Designing a minibinder for a STAS domain-containing protein

The target is a STAS domain-containing protein from Gammaproteobacteria.

Target sequence: MAHSVDFNLPENMTIANIHSMHEEFEALVDKQDCDEVVLKGEGVVRADTAGLQLLVAFVQATKERQINVTWDHPSEKLCKAAEILGVASYIGIH

Starting binder: SKKEIKERLKIFTKRFENLAKEAGYGENKPVEPEKMMKVVKKIEKELPEYSEFSDELKLVVNLAKRLGMPVKVSQLIKALELAFN

The predicted pose of the binder on its target:
């Protein structure tokens, strides 16, 4: 049975604010209770390399477990950071 | 202060560009992460008082290595601007 889970990305995707997101990501991946995660990125106003690195690691873990990741409105700031770091295509931002 | 950070970033960036050029890496040349890491470690050693910038470069280069992607000097400079400007 397909199960989709929404995940709201924090306003500040920075090293200081990423710890709780890391714990939530690990919980989602380790439980393997879903077939899809929808990343809600509209509210992201700041992202640094550490925040994007964590997001890449999460996407990598979902791919390994055959969990689909889709986006619900990644913000312009998030998209720009992903483009600069060269990871936009990998995390599914176009 | 913002003015101090911008001035320190300008100094670091100029030196990083020069060290990369000495290694044969032009601004837009795709470089293997392991080779670029050598330049990053060289500037870290040369300018230890600028460790916040060299640490950021390490994060970006390691991300590219994890994904099997090359890096460019221009990309790394933009990443510093993203993080500190």
């Amino acid at each position: 049975m397909a199960h989709s889970v929404d995940f709201n990305l924090p306003e500040n995707m920075t090293i200081a604010n990423i710890h709780s997101m890391h714990e939530e990501f690990e919980a989602l991946v380790d439980k393997q209770d879903c077939d899809e995660v929808v990343l809600k990125g509209e509210g992201v106003v700041r992202a640094d390399t550490a925040g994007l690195q964590l997001l890449v690691a999460f996407v990598q873990a979902t791919k390994e477990r055959q969990i689909n990741v889709t986006w619900d409105h990644p913000s312009e700031k998030l998209c720009k950071a992903a483009e600069i770091l060269g990871v936009a295509s990998y995390i599914g931002i176009h | 202060s913002k003015k101090e950070i911008k001035e320190r970033l300008k100094i670091f960036t100029k030196r990083f560009e020069n060290l990369a050029k000495e290694a044969g890496y032009g601004e837009n040349k795709p470089v293997e992460p392991e080779k670029m890491m050598k330049v990053v470690k060289k500037i870290e050693k040369e300018l230890p008082e600028y460790s916040e910038f060299s640490d950021e470069l390490k994060l970006v280069v390691n991300l590219a290595k994890r994904l099997g992607m090359p890096v460019k000097v221009s990309q790394l400079i933009k990443a510093l601007e993203l993080a500190f400007n």

All structures and binding outcomes here are computer predictions, not measurements.

Problem: The starting binder is the current lead. Its Leu63 rests against target Gln53, Val56 and Val87, and its Lys78 grazes target Ile84. What happens with arginine in place of Leu63 and aspartate in place of Lys78?

Solution: Predicted affinity decreases, and no reliable complex emerges. A charge among the target's valines may be costly, but the two changes cannot be separated.

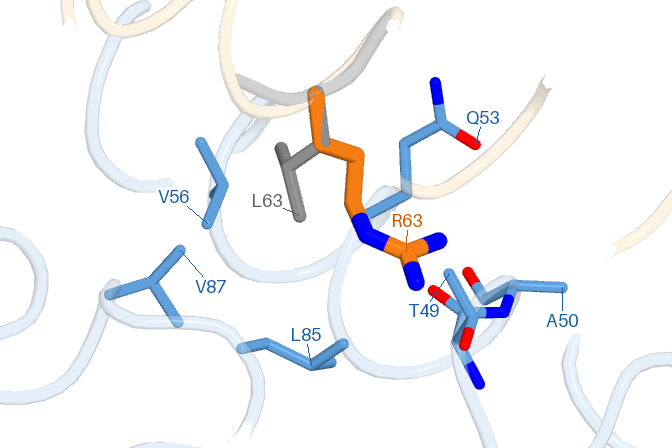
Arginine (orange) in place of Leu63 (gray), overlaid on the earlier pose, with target residues including Gln53, Val56 and Val87 in blue. These views use one predicted model apiece and draw its polar contacts as dashes; only those that persist from model to model count as bonds in the text.

Problem: On binder helix 4, Gln75 hydrogen-bonds to the backbone of target Ile84 and Leu85, while Leu82 contacts target Ala81 and Ile84. How does a candidate fare with aspartate in place of Gln75 and isoleucine in place of Leu82?

Solution: The pair is predicted to be damaging, leaving the binder's placement uncertain. Aspartate is shorter and lacks glutamine's hydrogen-bond donor, which may contribute.

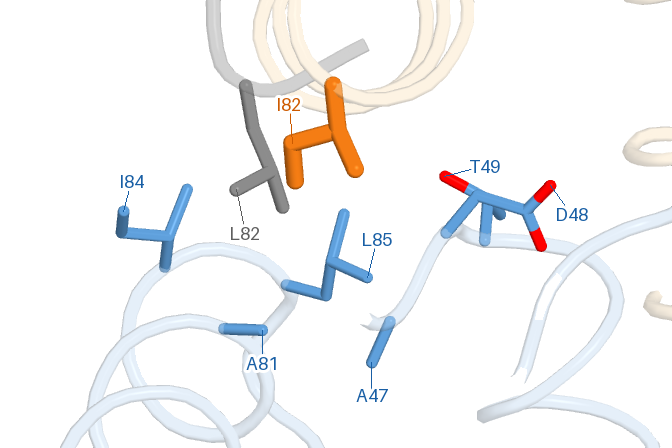
Isoleucine in place of Leu82, with target Ala81, Ile84 and Leu85.

Problem: What about only histidine in place of Gln75, that partner of the target backbone?

Solution: Predicted affinity falls, with no dependable pose. The ring probably cannot reproduce the reach and geometry of glutamine's amide.

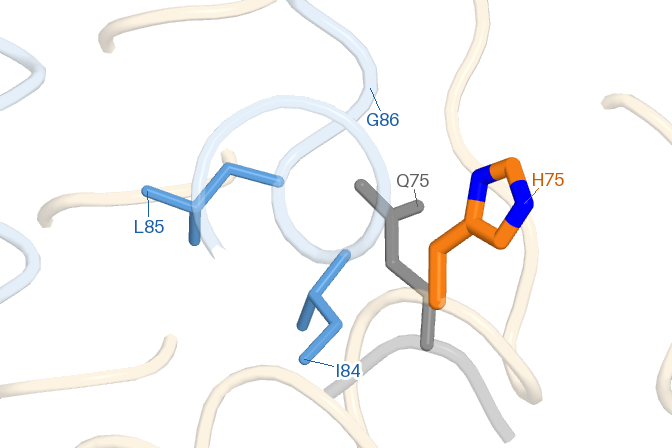
Histidine in place of Gln75, with target Ile84, Leu85 and Gly86.

Problem: On binder helix 3, Leu59 brushes target Thr49 and Gln53, while Arg66 touches target Ala57 and hydrogen-bonds to Gln60. What follows from glycine in place of Leu59 and histidine in place of Arg66?

Solution: Both together are predicted to be tolerated, but the current lead stays. The glycine backbone bonds to target Gln53 and histidine keeps the bond to Gln60, perhaps offsetting lost packing.

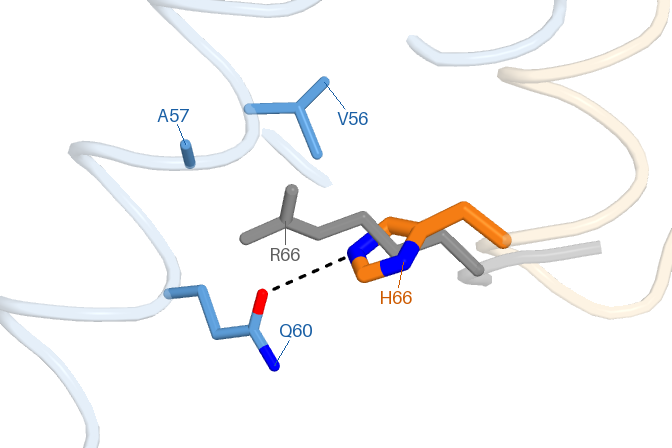
Histidine in place of Arg66, with target Val56, Ala57 and Gln60.

Problem: Met69, in a binder loop, lies against target Gly86. Does leucine in place of Met69 matter?

Solution: Predicted affinity holds about level, and the change is not kept. Leucine only skims Gly86, suggesting that this contact contributes little.

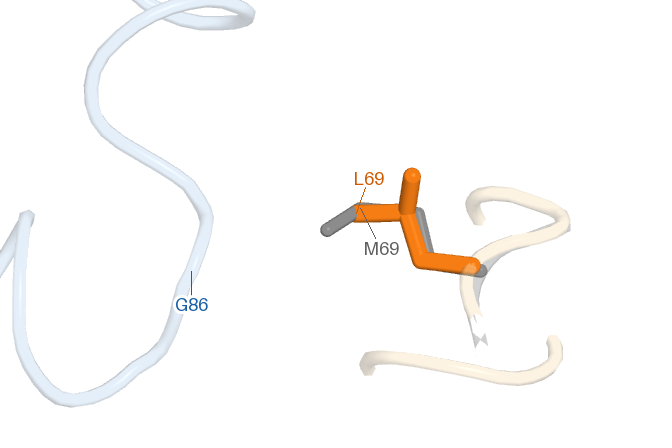
Leucine in place of Met69, with target Gly86.

Problem: Binder Leu67, in helix 3, contacts target Val56, Val87 and Tyr90. What of proline in place of Leu67, plus glutamine in place of Met69 beside target Gly86?

Solution: This candidate loses predicted affinity and has no well-defined pose. Proline may disturb the helix and its hydrophobic packing, though glutamine could share the blame.

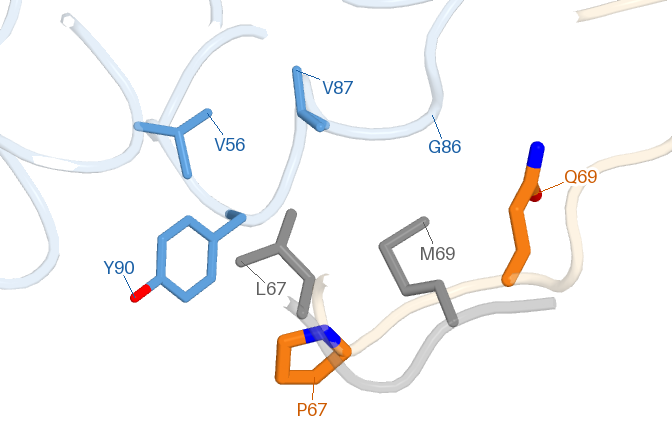
Proline in place of Leu67 and glutamine in place of Met69, with target Val56, Gly86, Val87 and Tyr90.

Problem: Binder Leu59 only just reaches target Thr49 and Gln53. What does phenylalanine in place of Leu59 do?

Solution: It is predicted to be damaging. The binder cannot be placed reliably, so crowding by the large ring is only a possible explanation.

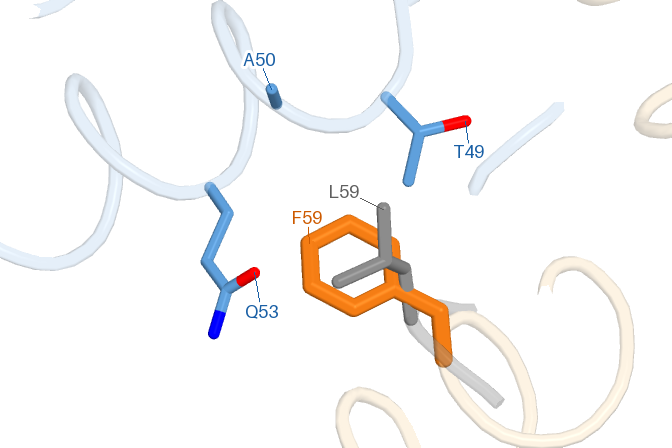
Phenylalanine in place of Leu59, with target Thr49, Ala50 and Gln53.

Problem: How does isoleucine in place of Leu82 fare alone, where leucine meets target Ala81 and Ile84?

Solution: Predicted affinity decreases, and the pose is unresolved. The two side chains are equal in size, so shape probably matters: isoleucine branches nearer the backbone and suits helices less well.

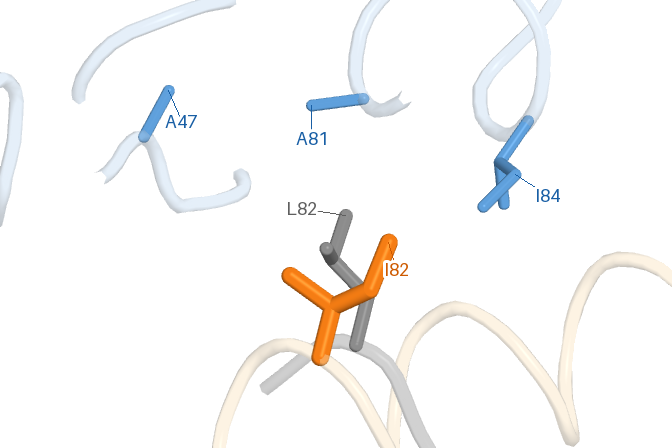
Isoleucine in place of Leu82, with target Ala47, Ala81 and Ile84.

Problem: Ala79, on binder helix 4, makes faint contact with target Ile84 and Leu85. What comes of methionine in place of Ala79?

Solution: Predicted affinity increases greatly, and this candidate becomes the current lead. Methionine reaches target Asp48, Ala81, Ile84 and Leu85, probably filling a largely hydrophobic space that alanine leaves empty. Binder Glu56 also gains a hydrogen bond to the backbone of target Thr49, while binder Leu63 and Leu67 lose some packing.

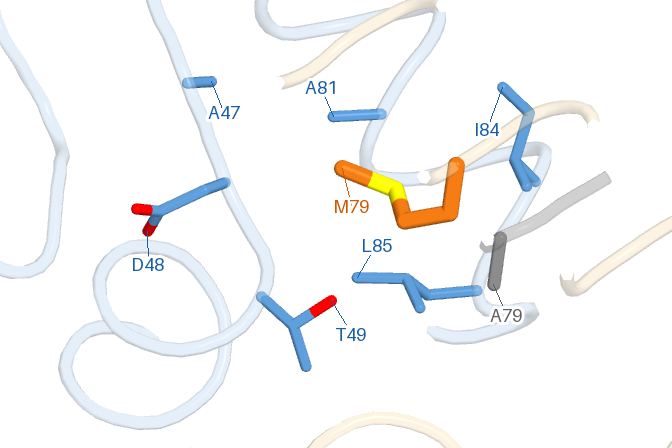
Methionine in place of Ala79, with target Asp48, Ala81, Ile84 and Leu85.

Problem: With Met79 nestled against target Asp48, Ala81, Ile84 and Leu85, what is the effect of histidine in place of Met79?

Solution: Predicted affinity drops sharply, and no trustworthy complex results. A rigid, polar ring seems a poor match for the target's isoleucine and leucine.

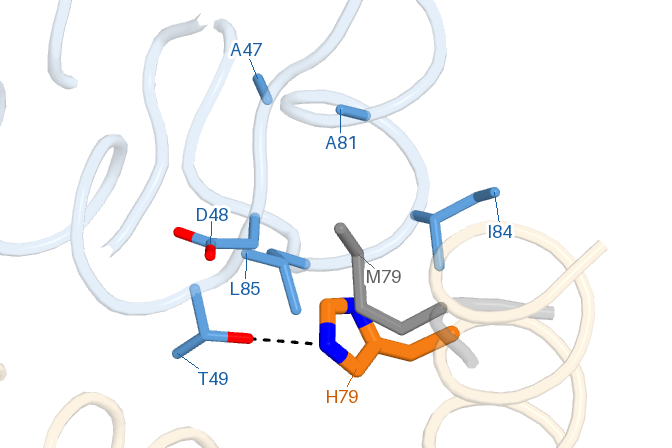
Histidine in place of Met79, with target Asp48, Ala81, Ile84 and Leu85.

Problem: On binder helix 3, Val60 touches target Thr49 and Leu85, and Arg66 bonds to target Gln60. What about isoleucine in place of Val60 with asparagine in place of Arg66?

Solution: The combination is predicted to be severely damaging. Isoleucine keeps valine's partners, but asparagine makes no lasting contact and binder Leu82 leaves target Ala47. The lost hydrogen bond, the extra bulk or both could be responsible.

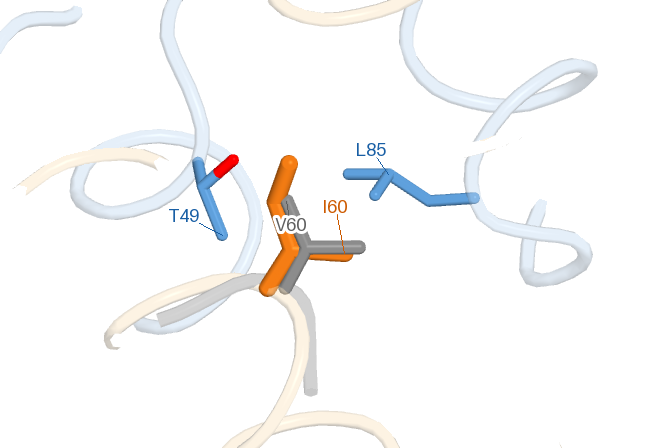
Isoleucine in place of Val60, with target Thr49 and Leu85.

Problem: Asp55, on binder helix 3, has no consistent target partner, while binder Lys78 now leans on target Ile84. What happens with leucine in place of Asp55 and glutamate in place of Lys78?

Solution: The pair is predicted to be advantageous, and both changes join Met79 in the current lead. Leucine meets target Ile15, glutamate stays against Ile84, and binder Leu63 gains contact with target Leu85. The added hydrophobic packing is a plausible reason, although neither change is tested alone.

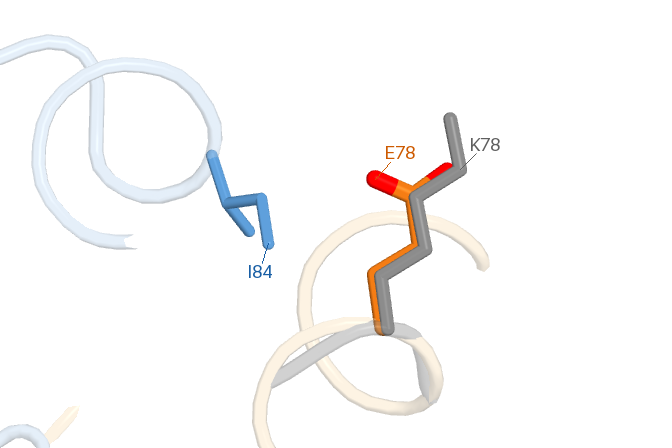
Glutamate in place of Lys78, with target Ile84.

Problem: Binder Met79 spans target Asp48, Ala81, Ile84 and Leu85, and binder Ala83, a turn away, also touches Asp48. How do leucine in place of Met79 and isoleucine in place of Ala83 fare?

Solution: There is a large decrease in predicted affinity. Leucine retains only target Ile84 and Leu85, while isoleucine still touches Asp48. Shorter reach at position 79 or crowding at 83 may explain it.

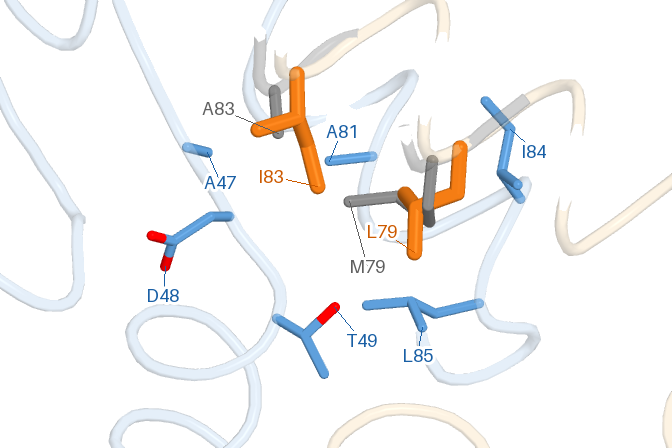
Leucine in place of Met79 and isoleucine in place of Ala83, with target Asp48, Ala81, Ile84 and Leu85.

Problem: What about a single change at that contact with target Asp48, glutamate in place of Ala83?

Solution: It is predicted to be highly damaging. Glutamate puts its negative charge beside Asp48, and binder Glu56 loses its backbone bond and packing with target Thr49. Repulsion probably unsettles the fit along this target loop.

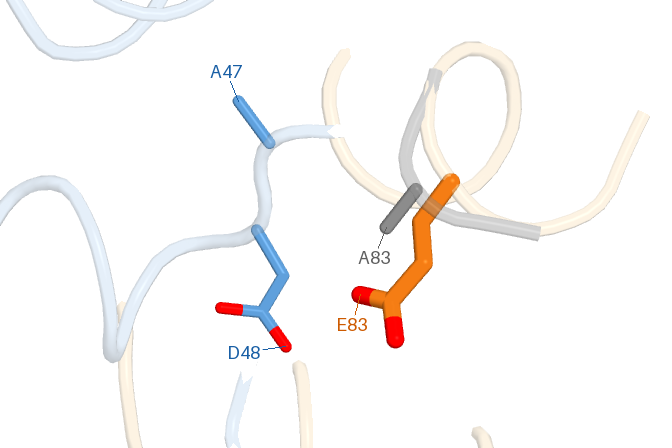
Glutamate in place of Ala83, with target Ala47 and Asp48.

Problem: Glu56, on binder helix 3, hydrogen-bonds to the side chain and backbone of target Thr49, yet lies near the negative Asp48. What does arginine in place of Glu56 bring?

Solution: Predicted affinity decreases steeply, with no convincing pose. Arginine offers a complementary charge but cannot accept hydrogen bonds as glutamate does, so those bonds likely outweigh the repulsion.

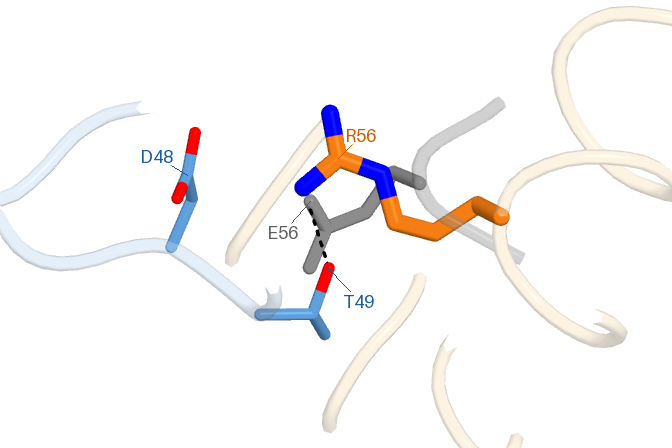
Arginine in place of Glu56, with target Asp48 and Thr49.

Problem: In the current lead, Leu59 sits against target Thr49 and Ala50. How does histidine in place of Leu59 compare?

Solution: It is predicted to be tolerated, without displacing the current lead. Histidine keeps target Thr49 and exchanges Ala50 for Ile15, apparently an even trade.

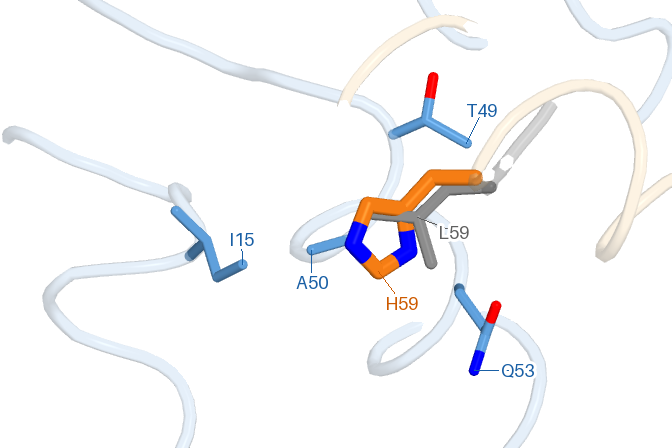
Histidine in place of Leu59, with target Ile15, Thr49 and Ala50.

Problem: Binder Glu78 lies along target Ile84. What results from tyrosine in place of Glu78?

Solution: Predicted affinity is essentially unchanged, so glutamate stays. Tyrosine touches target Lys80 as well as Ile84, but binder Gln75 loses its bond to the target backbone and helix 3 sheds some contacts, perhaps cancelling the gain.

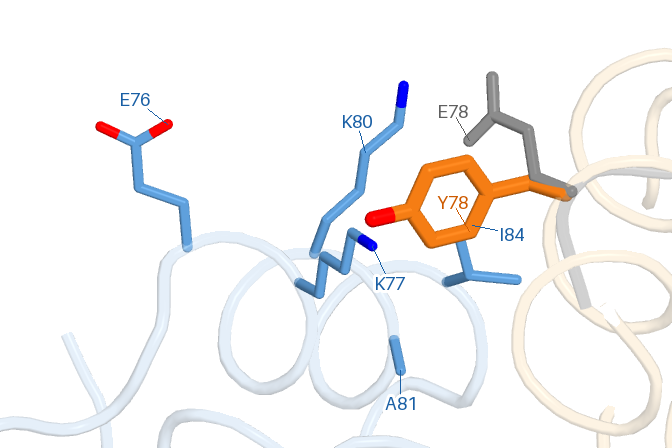
Tyrosine in place of Glu78, with the old binder overlaid on the new pose beside target Lys80 and Ile84.

The best design carries leucine in place of Asp55, glutamate in place of Lys78 and methionine in place of Ala79. Its predicted affinity is far above the starting binder's, and its interface is modelled with confidence.

Final binder: SKKEIKERLKIFTKRFENLAKEAGYGENKPVEPEKMMKVVKKIEKELPEYSEFSLELKLVVNLAKRLGMPVKVSQLIEMLELAFN

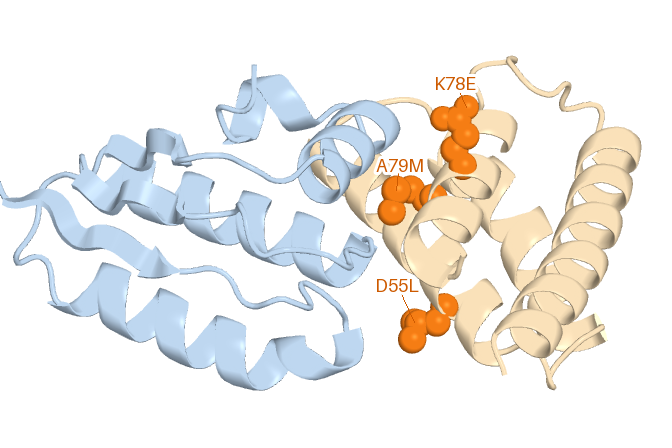
The final complex, with the target pale blue, the binder pale orange and the changed side chains as orange spheres.

The predictions favor a binder whose helices 3 and 4 cover the target's hydrophobic Ala81, Ile84 and Leu85 and the neighboring Asp48 and Thr49. On the binder, that means a long, flexible methionine at 79, leucine at 82, glutamate at 56 to bond with target Thr49, and glutamine at 75 to bond with the target backbone. Leucine at 55, reaching target Ile15, is favored together with glutamate at 78. Alanine at 83 is worth keeping, as are Val60 and Leu63, though evidence for those two comes only from paired changes. Binder positions 59, 69 and 78 allow some variety.

The predictions disfavor histidine at binder positions 75 or 79, isoleucine at 82, phenylalanine at 59, arginine at 56, and a negative charge at 83 facing target Asp48.